# Reading a Nanobody–Peptidase Interface, Mutation by Mutation

The target was a bacterial zinc-dependent peptidase; the sequence used may be one domain of it. The binder was a nanobody, a single antibody domain that usually meets its target through three loops, CDR1 to CDR3. Numbering is sequential along each chain, not an antibody scheme.

Target sequence: MTSLATMIAGMALLATARKPAAVIAVAPVGEAPAAEVAALVPVLSESFGCEIVIAPAVPLPARAWNASRRQYLSTTLLDSLARAKRPEWERLLGVADVDLYVPNLNFVFGEGDSGRGVAVFSLARLRGALFRKRAATEAVHELGHTFGLAHCDDPHCVMWFSNNLAETDRKGTHFCPRHQKELARSRL

Starting binder sequence: QVQLQESGGGLVQPGGSLRLSCAASGSILSGYTVGWYRQAPGKQREPVAISLARGGNSYAEPVKGRFTISRDNAQNKVYLQMNSLKPEDTAVYYCWLYNTVTFDASWGQGTQVTVSS

A model of the two together, with the target as the first chain:
Amino acid sequence: MTSLATMIAGMALLATARKPAAVIAVAPVGEAPAAEVAALVPVLSESFGCEIVIAPAVPLPARAWNASRRQYLSTTLLDSLARAKRPEWERLLGVADVDLYVPNLNFVFGEGDSGRGVAVFSLARLRGALFRKRAATEAVHELGHTFGLAHCDDPHCVMWFSNNLAETDRKGTHFCPRHQKELARSRL
Amino acid sequence: QVQLQESGGGLVQPGGSLRLSCAASGSILSGYTVGWYRQAPGKQREPVAISLARGGNSYAEPVKGRFTISRDNAQNKVYLQMNSLKPEDTAVYYCWLYNTVTFDASWGQGTQVTVSS
Repeated sequence: MTSLATMIAGMALLATARKPAAVIAVAPVGEAPAAEVAALVPVLSESFGCEIVIAPAVPLPARAWNASRRQYLSTTLLDSLARAKRPEWERLLGVADVDLYVPNLNFVFGEGDSGRGVAVFSLARLRGALFRKRAATEAVHELGHTFGLAHCDDPHCVMWFSNNLAETDRKGTHFCPRHQKELARSRL
Repeated sequence: QVQLQESGGGLVQPGGSLRLSCAASGSILSGYTVGWYRQAPGKQREPVAISLARGGNSYAEPVKGRFTISRDNAQNKVYLQMNSLKPEDTAVYYCWLYNTVTFDASWGQGTQVTVSS
């Protein structure tokens, strides 16, 4: 009685004593390197101003594979992420290490789904001297979409649409002032 | 180059506690993100806990509520308090230091934690 009541009271006090913090989860998809997933936590915490939780890996769905393209359909990865997302996570970001596509494009770096609060991006095309900066840029970009942010015309805003790595490297990890305000409003 | 050395691993029974320590030399911990990773036999190295340079902590879901990361910048050390240990926590635990400006990471040599009756 006393031991159980103490544990319940302690858990309830902890939950009520802290503000309802938005929590964003980040998870590897398939065999994505866990070290690179964790390296995103500092930039995501700073960019979104919230606690970042490292979720268990989400399986890479075999049905996403397109043999003729040798790529995975990013939309199908989003379905797996949506099923894995827990209610206490405001958003879930998946980090893959396989090549991604959507119909009518040769490839995509990532995809976001604001309706379900999930996003995915892939490390597969980001390797090089700026690898971790590129990964941070794509992570912030795709999560930005889940908060309703559209692409930006400012090439120095993280929401700028990039077609290649040079454009990704130019835009960096920061929102322009307009998108920073939009993000803040979406979080109210 | 930063050198990281872990200590405090060992054999413990399920439900027990251990406190891991990581000493850094060659650089000052303040201003860096630091953390703990672990690797169980046959598995990938996975993150456990992260102490952010600007403050705040992040935990992997399986350890949240049981493990607590802390740092002592004056002694240039980071700690992992591990409570309510389970057999699935058996792994080599690695200290990790990350520079958020340069995006560089450093790793320790690892310390074995074994949870078994």

Computation, not experiment, supplied every structure and every verdict on whether a mutation strengthened, weakened or preserved binding.

The starting design had no dependable predicted placement on the target, so none of its residues could be assigned a contact. It served as the first baseline. Each variant was built on the baseline of the moment and replaced it only if predicted to bind better.

## 1. p.Leu52Tyr

This mutation in CDR2 exchanged a nonpolar side chain for a larger aromatic one with a hydroxyl group. The variant's affinity for the target was estimated to be lower than the baseline's, so Leu52 stayed. Neither version had a trustworthy pose, so the contacts offer no explanation.

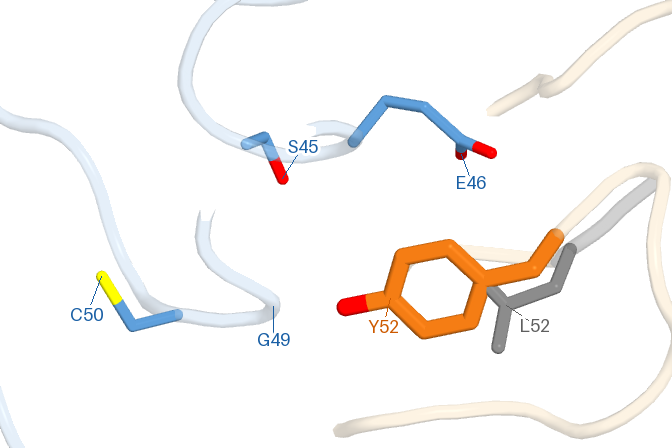
Close-up of p.Leu52Tyr with the old binder laid onto the new pose: old side chain gray, new one orange, and target residues Ser45, Glu46, Gly49 and Cys50 blue. Here and below, any dashes link polar atoms that lie close in one sampled model; a bond that most other predictions lack is treated as absent in the text.

## 2. p.Thr33Val and p.Phe103Leu

One mutation fell in CDR1, the other in CDR3. Together they were predicted to make the binder bind the target worse, and the baseline was kept. Valine gave up threonine's hydroxyl; leucine gave up phenylalanine's ring. With no reliable contacts before or after, neither change could be singled out.

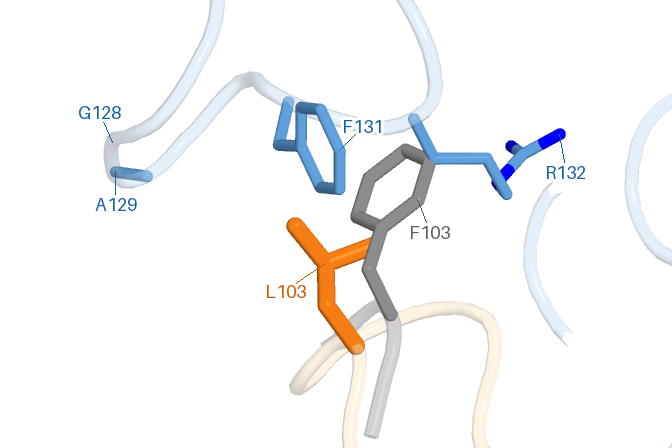
Close-up of p.Phe103Leu with the old binder laid onto the new pose, showing target residues Gly128, Ala129, Phe131 and Arg132.

## 3. p.Leu52Thr and p.Gly56Lys

Both mutations were in CDR2. Next to the baseline, this variant was predicted to bind the target better, and it became the new baseline. Thr52 now packed against the target's Pro42, while Lys56 lay at the edge of Ser45, Gly49 and Cys50. The old pose was too uncertain for comparison, and the pair was tested together, so the credit is shared.

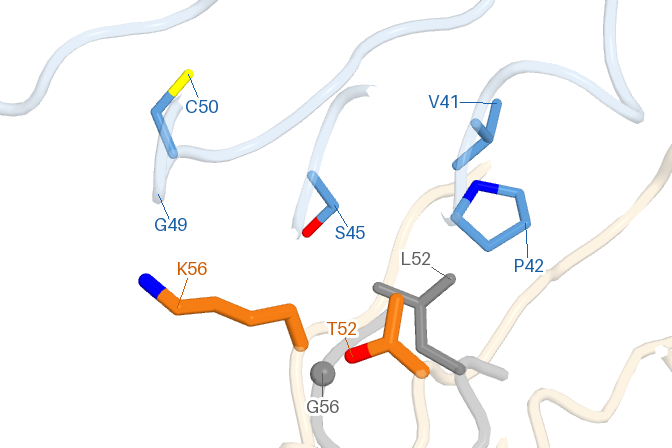
Close-up of p.Leu52Thr and p.Gly56Lys, showing target residues Val41, Pro42, Ser45, Gly49 and Cys50.

## 4. p.Ser58Arg and p.Phe103Tyr

The variant's predicted binding fell far below the baseline's, so both mutations were dropped. In the baseline, the side chain of CDR2 Ser58 hydrogen-bonded to the backbone of the target's Ile52 and packed against that residue. Phe103, in CDR3, packed on the target's Arg132, Lys133 and Ala136. No reliable contacts remained for either new residue. Arginine's bulk and charge may have suited the place of a small serine poorly, but the tyrosine could equally have contributed.

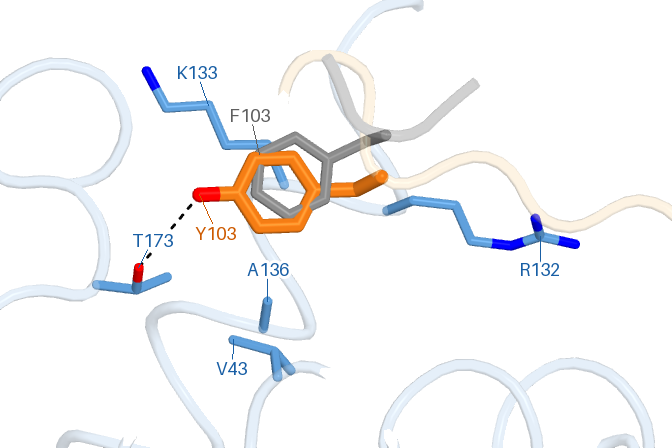
Close-up of p.Phe103Tyr, showing target residues Val43, Arg132, Lys133, Ala136 and Thr173.

## 5. p.Tyr59Lys

This variant's affinity was estimated to be much lower than the baseline's, and Tyr59 was retained. At the end of CDR2, Tyr59 had made only marginal contact with the target's Ile52, Val53 and Ile54. Lys59 had no dependable placement. Swapping an aromatic side chain for a charged one beside these nonpolar residues may have been unfavorable, though such slight contacts hardly account for so large a predicted loss.

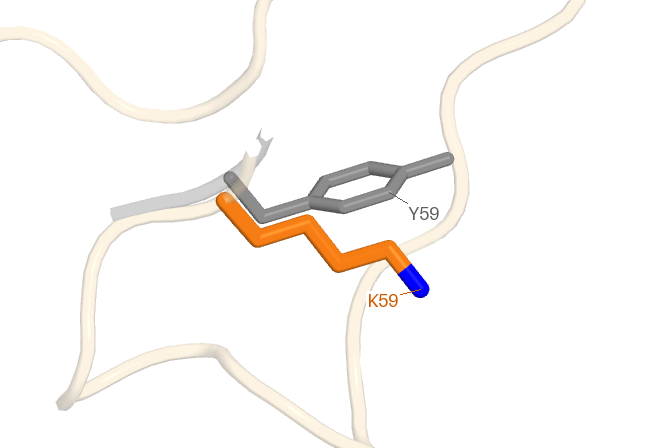
Close-up of p.Tyr59Lys, with no target residue close enough to be drawn.

## 6. p.Phe103Leu

Tested here by itself, this CDR3 mutation was predicted to make the binder bind the target much worse. The baseline kept Phe103, which packed on the target's Arg132, Lys133 and Ala136. Leu103 had no reliable pose. Leucine is nonpolar too, but smaller and without a ring, so it may have filled the space less well in this particular background.

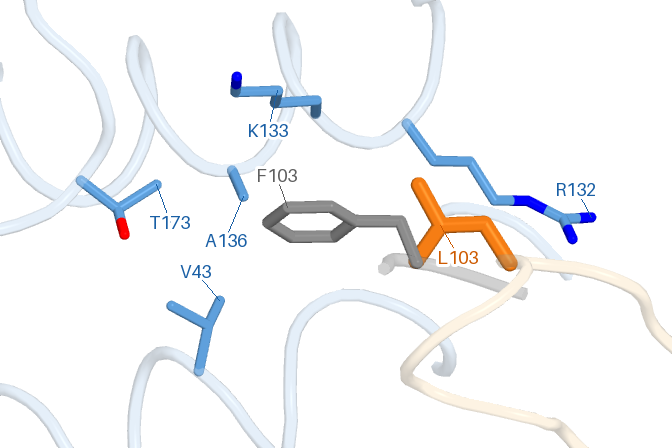
Close-up of p.Phe103Leu, showing target residues Val43, Arg132, Lys133, Ala136 and Thr173.

## 7. p.Thr52Leu, p.Asn57Thr and p.Val101Thr

Next to the baseline, this triple variant was predicted to bind the target far worse, and it was set aside. In CDR2, Thr52 had packed on the target's Pro42 and Asn57 had only grazed Glu51. Val101, in CDR3, had no steady target contact. All three replacements lacked a confident placement, and the contacts do not reveal which mutation mattered.

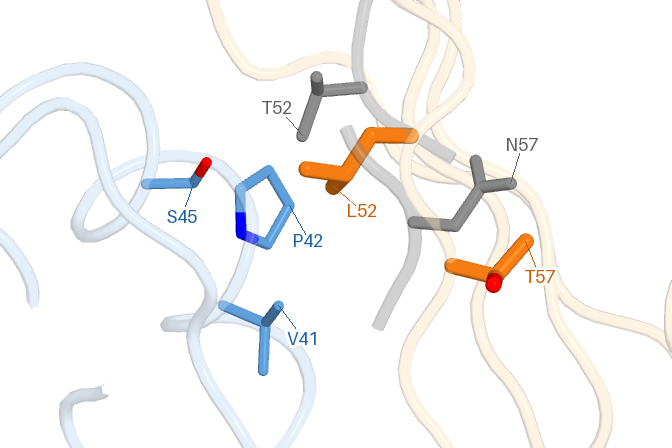
Close-up of p.Thr52Leu and p.Asn57Thr, showing target residues Val41, Pro42 and Ser45.

## 8. p.Ala105Asp

The variant's predicted binding far outperformed the baseline's, and Asp105 was carried forward. In CDR3, Ala105 had made only slight contact with the target's Arg132; Asp105 formed a salt bridge with it. The pairing of opposite charges probably helped. Elsewhere, the side chain of Tyr37 gained a hydrogen bond to the backbone of the target's Ala35, and Tyr98 packed on Ala39.

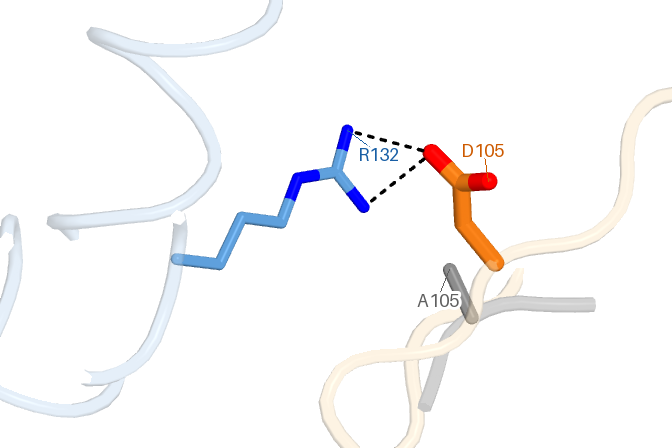
Close-up of p.Ala105Asp, showing target residue Arg132.

## 9. p.Ser58Arg, p.Tyr98Phe and p.Phe103His

This variant's affinity was estimated to be much lower than the baseline's, which remained in place. Ser58 had bonded to and packed on the target's Ile52. Tyr98, in CDR3, had packed on Ala39, Pro42 and Arg132. Phe103 had packed on Arg132 and Lys133, its backbone hydrogen-bonded to Arg132. None of the replacements had a dependable pose. Phenylalanine differs from tyrosine only by a missing hydroxyl, but this combination cannot show whether that mattered.

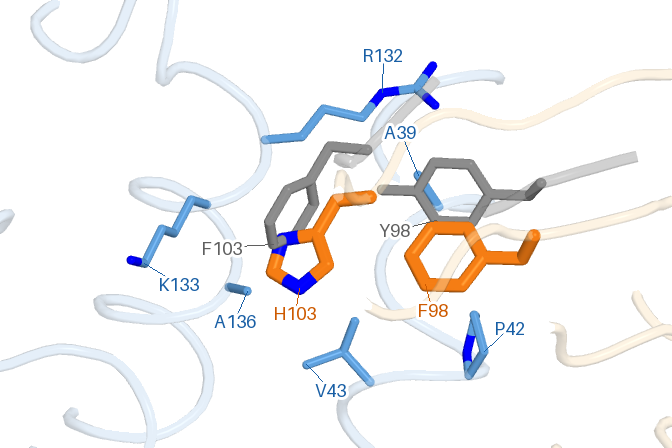
Close-up of p.Tyr98Phe and p.Phe103His, showing target residues Ala39, Pro42, Val43, Arg132, Lys133 and Ala136.

## 10. p.Thr52Leu, p.Ser58Ala and p.Phe103Leu

Together, these mutations were predicted to make the binder bind the target better, and all three entered the baseline. Leu52 packed on the target's Val41 as well as Pro42, an apt match of nonpolar surfaces. Ala58 gave up serine's hydrogen bond but still packed on Ile52. Leu103 preserved the contacts of Phe103 with Arg132 and Lys133, including the backbone hydrogen bond to Arg132. Lys56 also came to pack on Glu51, while Glu61 lay near the like-charged Glu88. The gain belongs to the set, not to any one member.

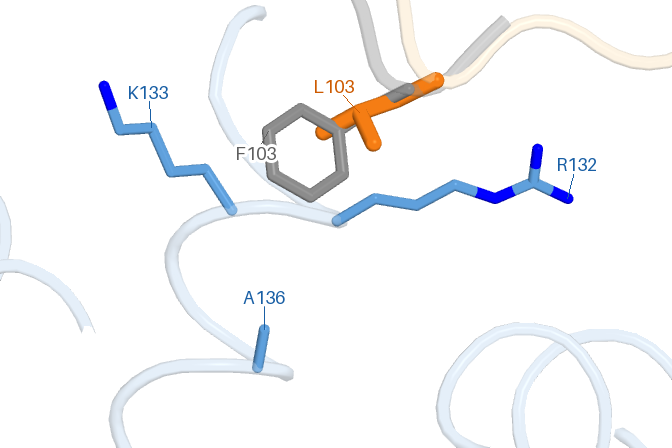
Close-up of p.Phe103Leu, showing target residues Arg132, Lys133 and Ala136.

## 11. p.Ala58Pro

Next to the baseline, this variant was predicted to bind the target worse, so Ala58 stayed. Pro58 packed on the target's Ile54 instead of Ile52. Lys56 gained a salt bridge with Glu51, and Trp96 and Thr100 gained packing on Pro42 and Glu46. Against that, Gln44 lost its side-chain hydrogen bond to the backbone of Ala34, Tyr59 its backbone-to-backbone bond with Ile54, and Glu61 its packing on Val53. Proline's restricted backbone may have disturbed this stretch; the new contacts evidently did not compensate in the prediction.

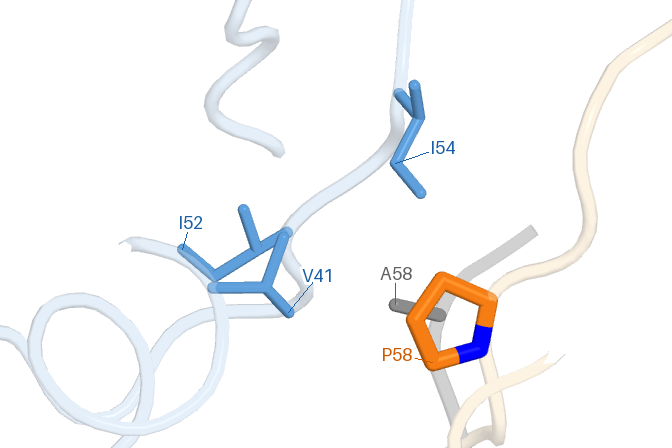
Close-up of p.Ala58Pro, showing target residues Val41, Ile52 and Ile54.

## 12. p.Asn57Ile and p.Trp96Tyr

The variant's predicted binding fell far short of the baseline's, and neither mutation was kept. Asn57, in CDR2, had lightly touched the target's Glu51 and Ile52; Trp96, in CDR3, had done the same with Ala38 and Ala39. Neither replacement had a reliable pose. Such weak contacts do not explain the size of the loss, or which mutation drove it.

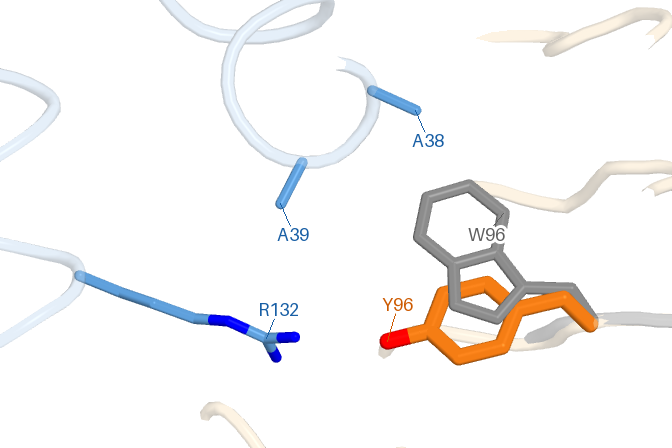
Close-up of p.Trp96Tyr with the variant laid onto the earlier design's pose, showing target residues Ala38, Ala39 and Arg132.

## 13. p.Tyr98Glu and p.Asp105Tyr

This variant's affinity was estimated to be much lower than the baseline's, which was left unchanged. Tyr98 had packed on the target's Ala39, Pro42 and Arg132, while Asp105 had formed a salt bridge with Arg132. Both replacements lacked a confident placement. Tyrosine at 105 could not supply the negative charge that had paired with Arg132, but the change at 98 may have cost just as much.

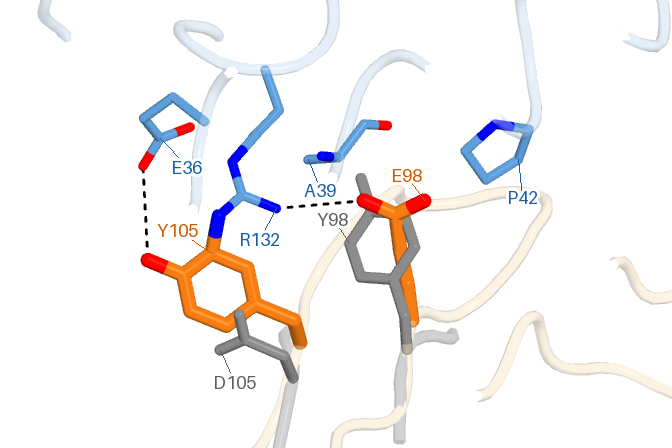
Close-up of p.Tyr98Glu and p.Asp105Tyr, showing target residues Glu36, Ala39, Pro42 and Arg132.

## 14. p.Tyr98Thr

This single mutation was predicted to make the binder bind the target much worse, and Tyr98 was retained. Thr98 kept only a slight contact with the target's Arg132, losing the packing on Ala39 and Pro42. Thr100 also lost its packing on Pro42, and Leu103 its packing on Lys133. Gln44 gained a hydrogen bond to Glu31. Threonine is much smaller than tyrosine, which probably explains the lost packing at 98.

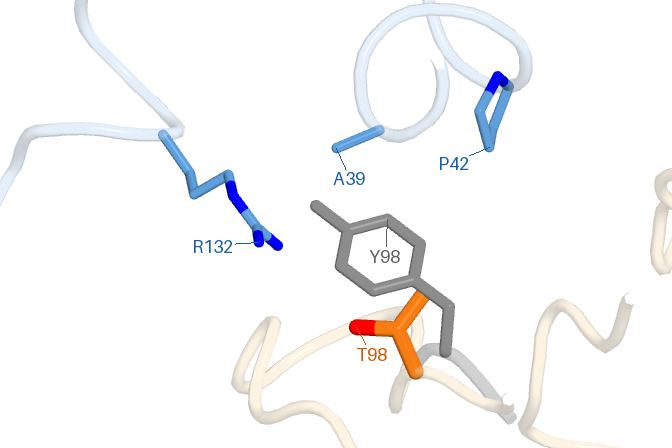
Close-up of p.Tyr98Thr, showing target residues Ala39, Pro42 and Arg132.

## 15. p.Gly55Ala

Next to the baseline, this variant was predicted to bind the target about equally well; it was not carried forward. In CDR2, both Gly55 and Ala55 made only faint contact with the target's Ser45. The mutation added one methyl group at the margin of the interface, consistent with little change.

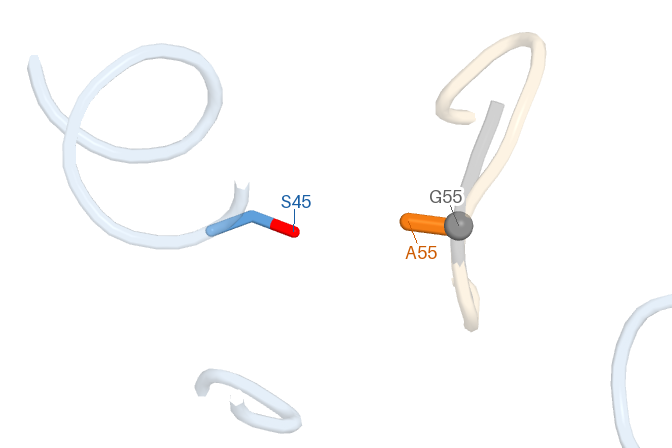
Close-up of p.Gly55Ala with the old binder laid onto the new pose, showing target residue Ser45.

## 16. p.Ala58Met, p.Thr100Ile and p.Leu103Thr

The variant's predicted binding was far inferior to the baseline's, and Ala58, Thr100 and Leu103 all stayed. Met58 made only loose contact with the target's Ile52 and Ile54. Ile100 extended its packing from Pro42 to Val43 and Glu46. Thr103 still packed on Arg132 and Lys133, but the backbone hydrogen bond to Arg132 was gone. Contacts by Ile50, Lys56 and Tyr59 were lost too. More packing at 100 did not rescue the combination, whose separate effects remain unknown.

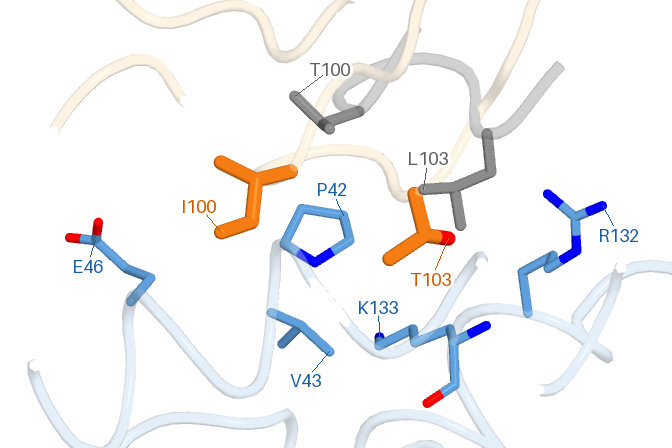
Close-up of p.Thr100Ile and p.Leu103Thr, showing target residues Pro42, Val43, Glu46, Arg132 and Lys133.

## 17. p.Tyr98Met and p.Asp105Ser

This variant's affinity was estimated to be lower than the baseline's, and both original residues were kept. Met98 still packed on the target's Ala39 and Pro42, but no longer on Arg132. Ser105 replaced the salt bridge to Arg132 with a hydrogen bond. Serine is polar but uncharged, so its attraction to arginine was probably weaker. Packing by Lys56 on Glu51 and Thr100 on Pro42 also disappeared.

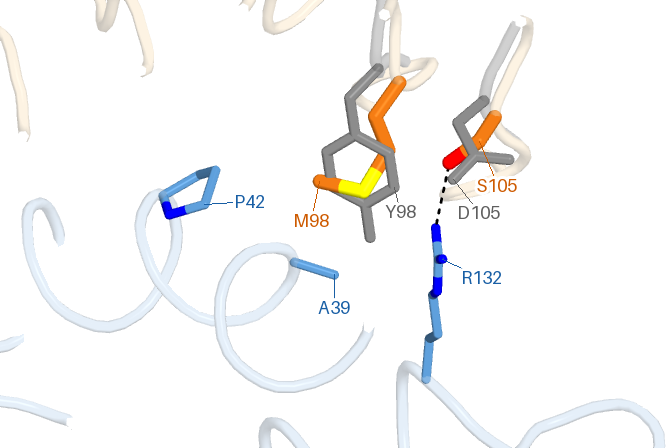
Close-up of p.Tyr98Met and p.Asp105Ser, showing target residues Ala39, Pro42 and Arg132.

## 18. p.Tyr59Leu and p.Tyr98Val

Together, these mutations were predicted to make the binder bind the target much worse, and the baseline stood. Tyr59 had shared a backbone-to-backbone hydrogen bond with the target's Ile54, and Tyr98 had packed on Ala39, Pro42 and Arg132. Neither replacement had a dependable pose. Valine's smaller side chain may have left the site of Tyr98 underfilled, but the pair cannot be separated.

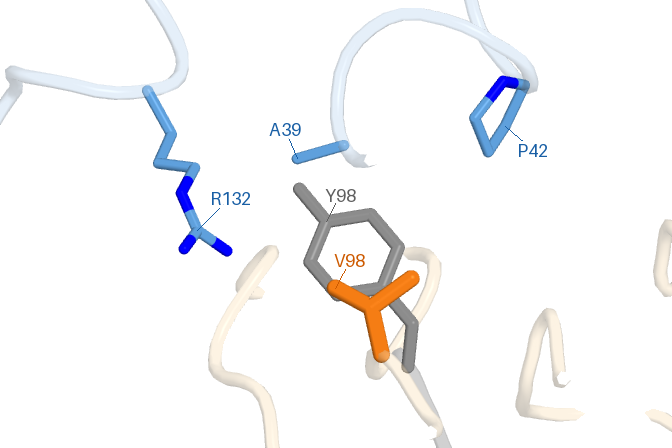
Close-up of p.Tyr98Val, showing target residues Ala39, Pro42 and Arg132.

## The best design and what this target wants

The best design was the variant from section 10. Relative to the start it carried p.Gly56Lys, p.Ser58Ala, p.Phe103Leu and p.Ala105Asp, with Leu52 restored. It was predicted to bind far better than the starting design, with a confident computed interface.

Final binder sequence: QVQLQESGGGLVQPGGSLRLSCAASGSILSGYTVGWYRQAPGKQREPVAISLARGKNAYAEPVKGRFTISRDNAQNKVYLQMNSLKPEDTAVYYCWLYNTVTLDDSWGQGTQVTVSS

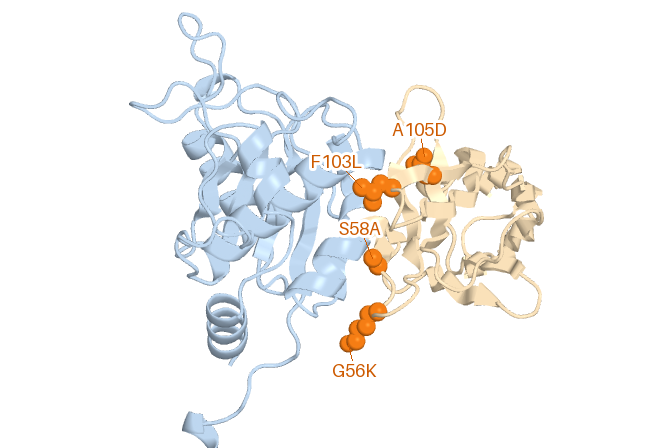
The whole final complex, with the target pale blue, the binder pale orange, and the side chains that differ from the start shown as orange spheres.

The predictions favor a binder that covers the target's nonpolar patch around Ala38, Ala39, Val41 and Pro42, runs along the strand from Glu51 to Ile54, and engages Arg132.

The clearest lesson is at position 105, where an acidic side chain is favored opposite Arg132: aspartate alone brought a large predicted gain. Position 98 favors tyrosine, which spans Ala39, Pro42 and Arg132. Threonine alone was much worse, and the other replacements also lost, though always in company.

In CDR2, leucine at 52 suits Val41 and Pro42, but its benefit was never isolated, and threonine also appeared in an improved variant. Position 58 favors a small residue: proline alone was worse, and arginine and methionine appeared only in losing combinations. Tyrosine is favored at 59, since lysine alone was much worse. Lysine at 56 can pair with Glu51, but its own contribution is unproven.

Position 103 depends on context. Leucine lost on its own before Asp105 was present, yet belonged to a winning set afterward. A nonpolar residue there remains the favored choice; tyrosine, histidine and threonine all lost in combinations.

What the predictions advise against is shrinking Tyr98, removing the negative charge at 105, or placing bulky or rigid residues at 58. Glu61 near the target's Glu88 is a possible weak point, though no variant tested it.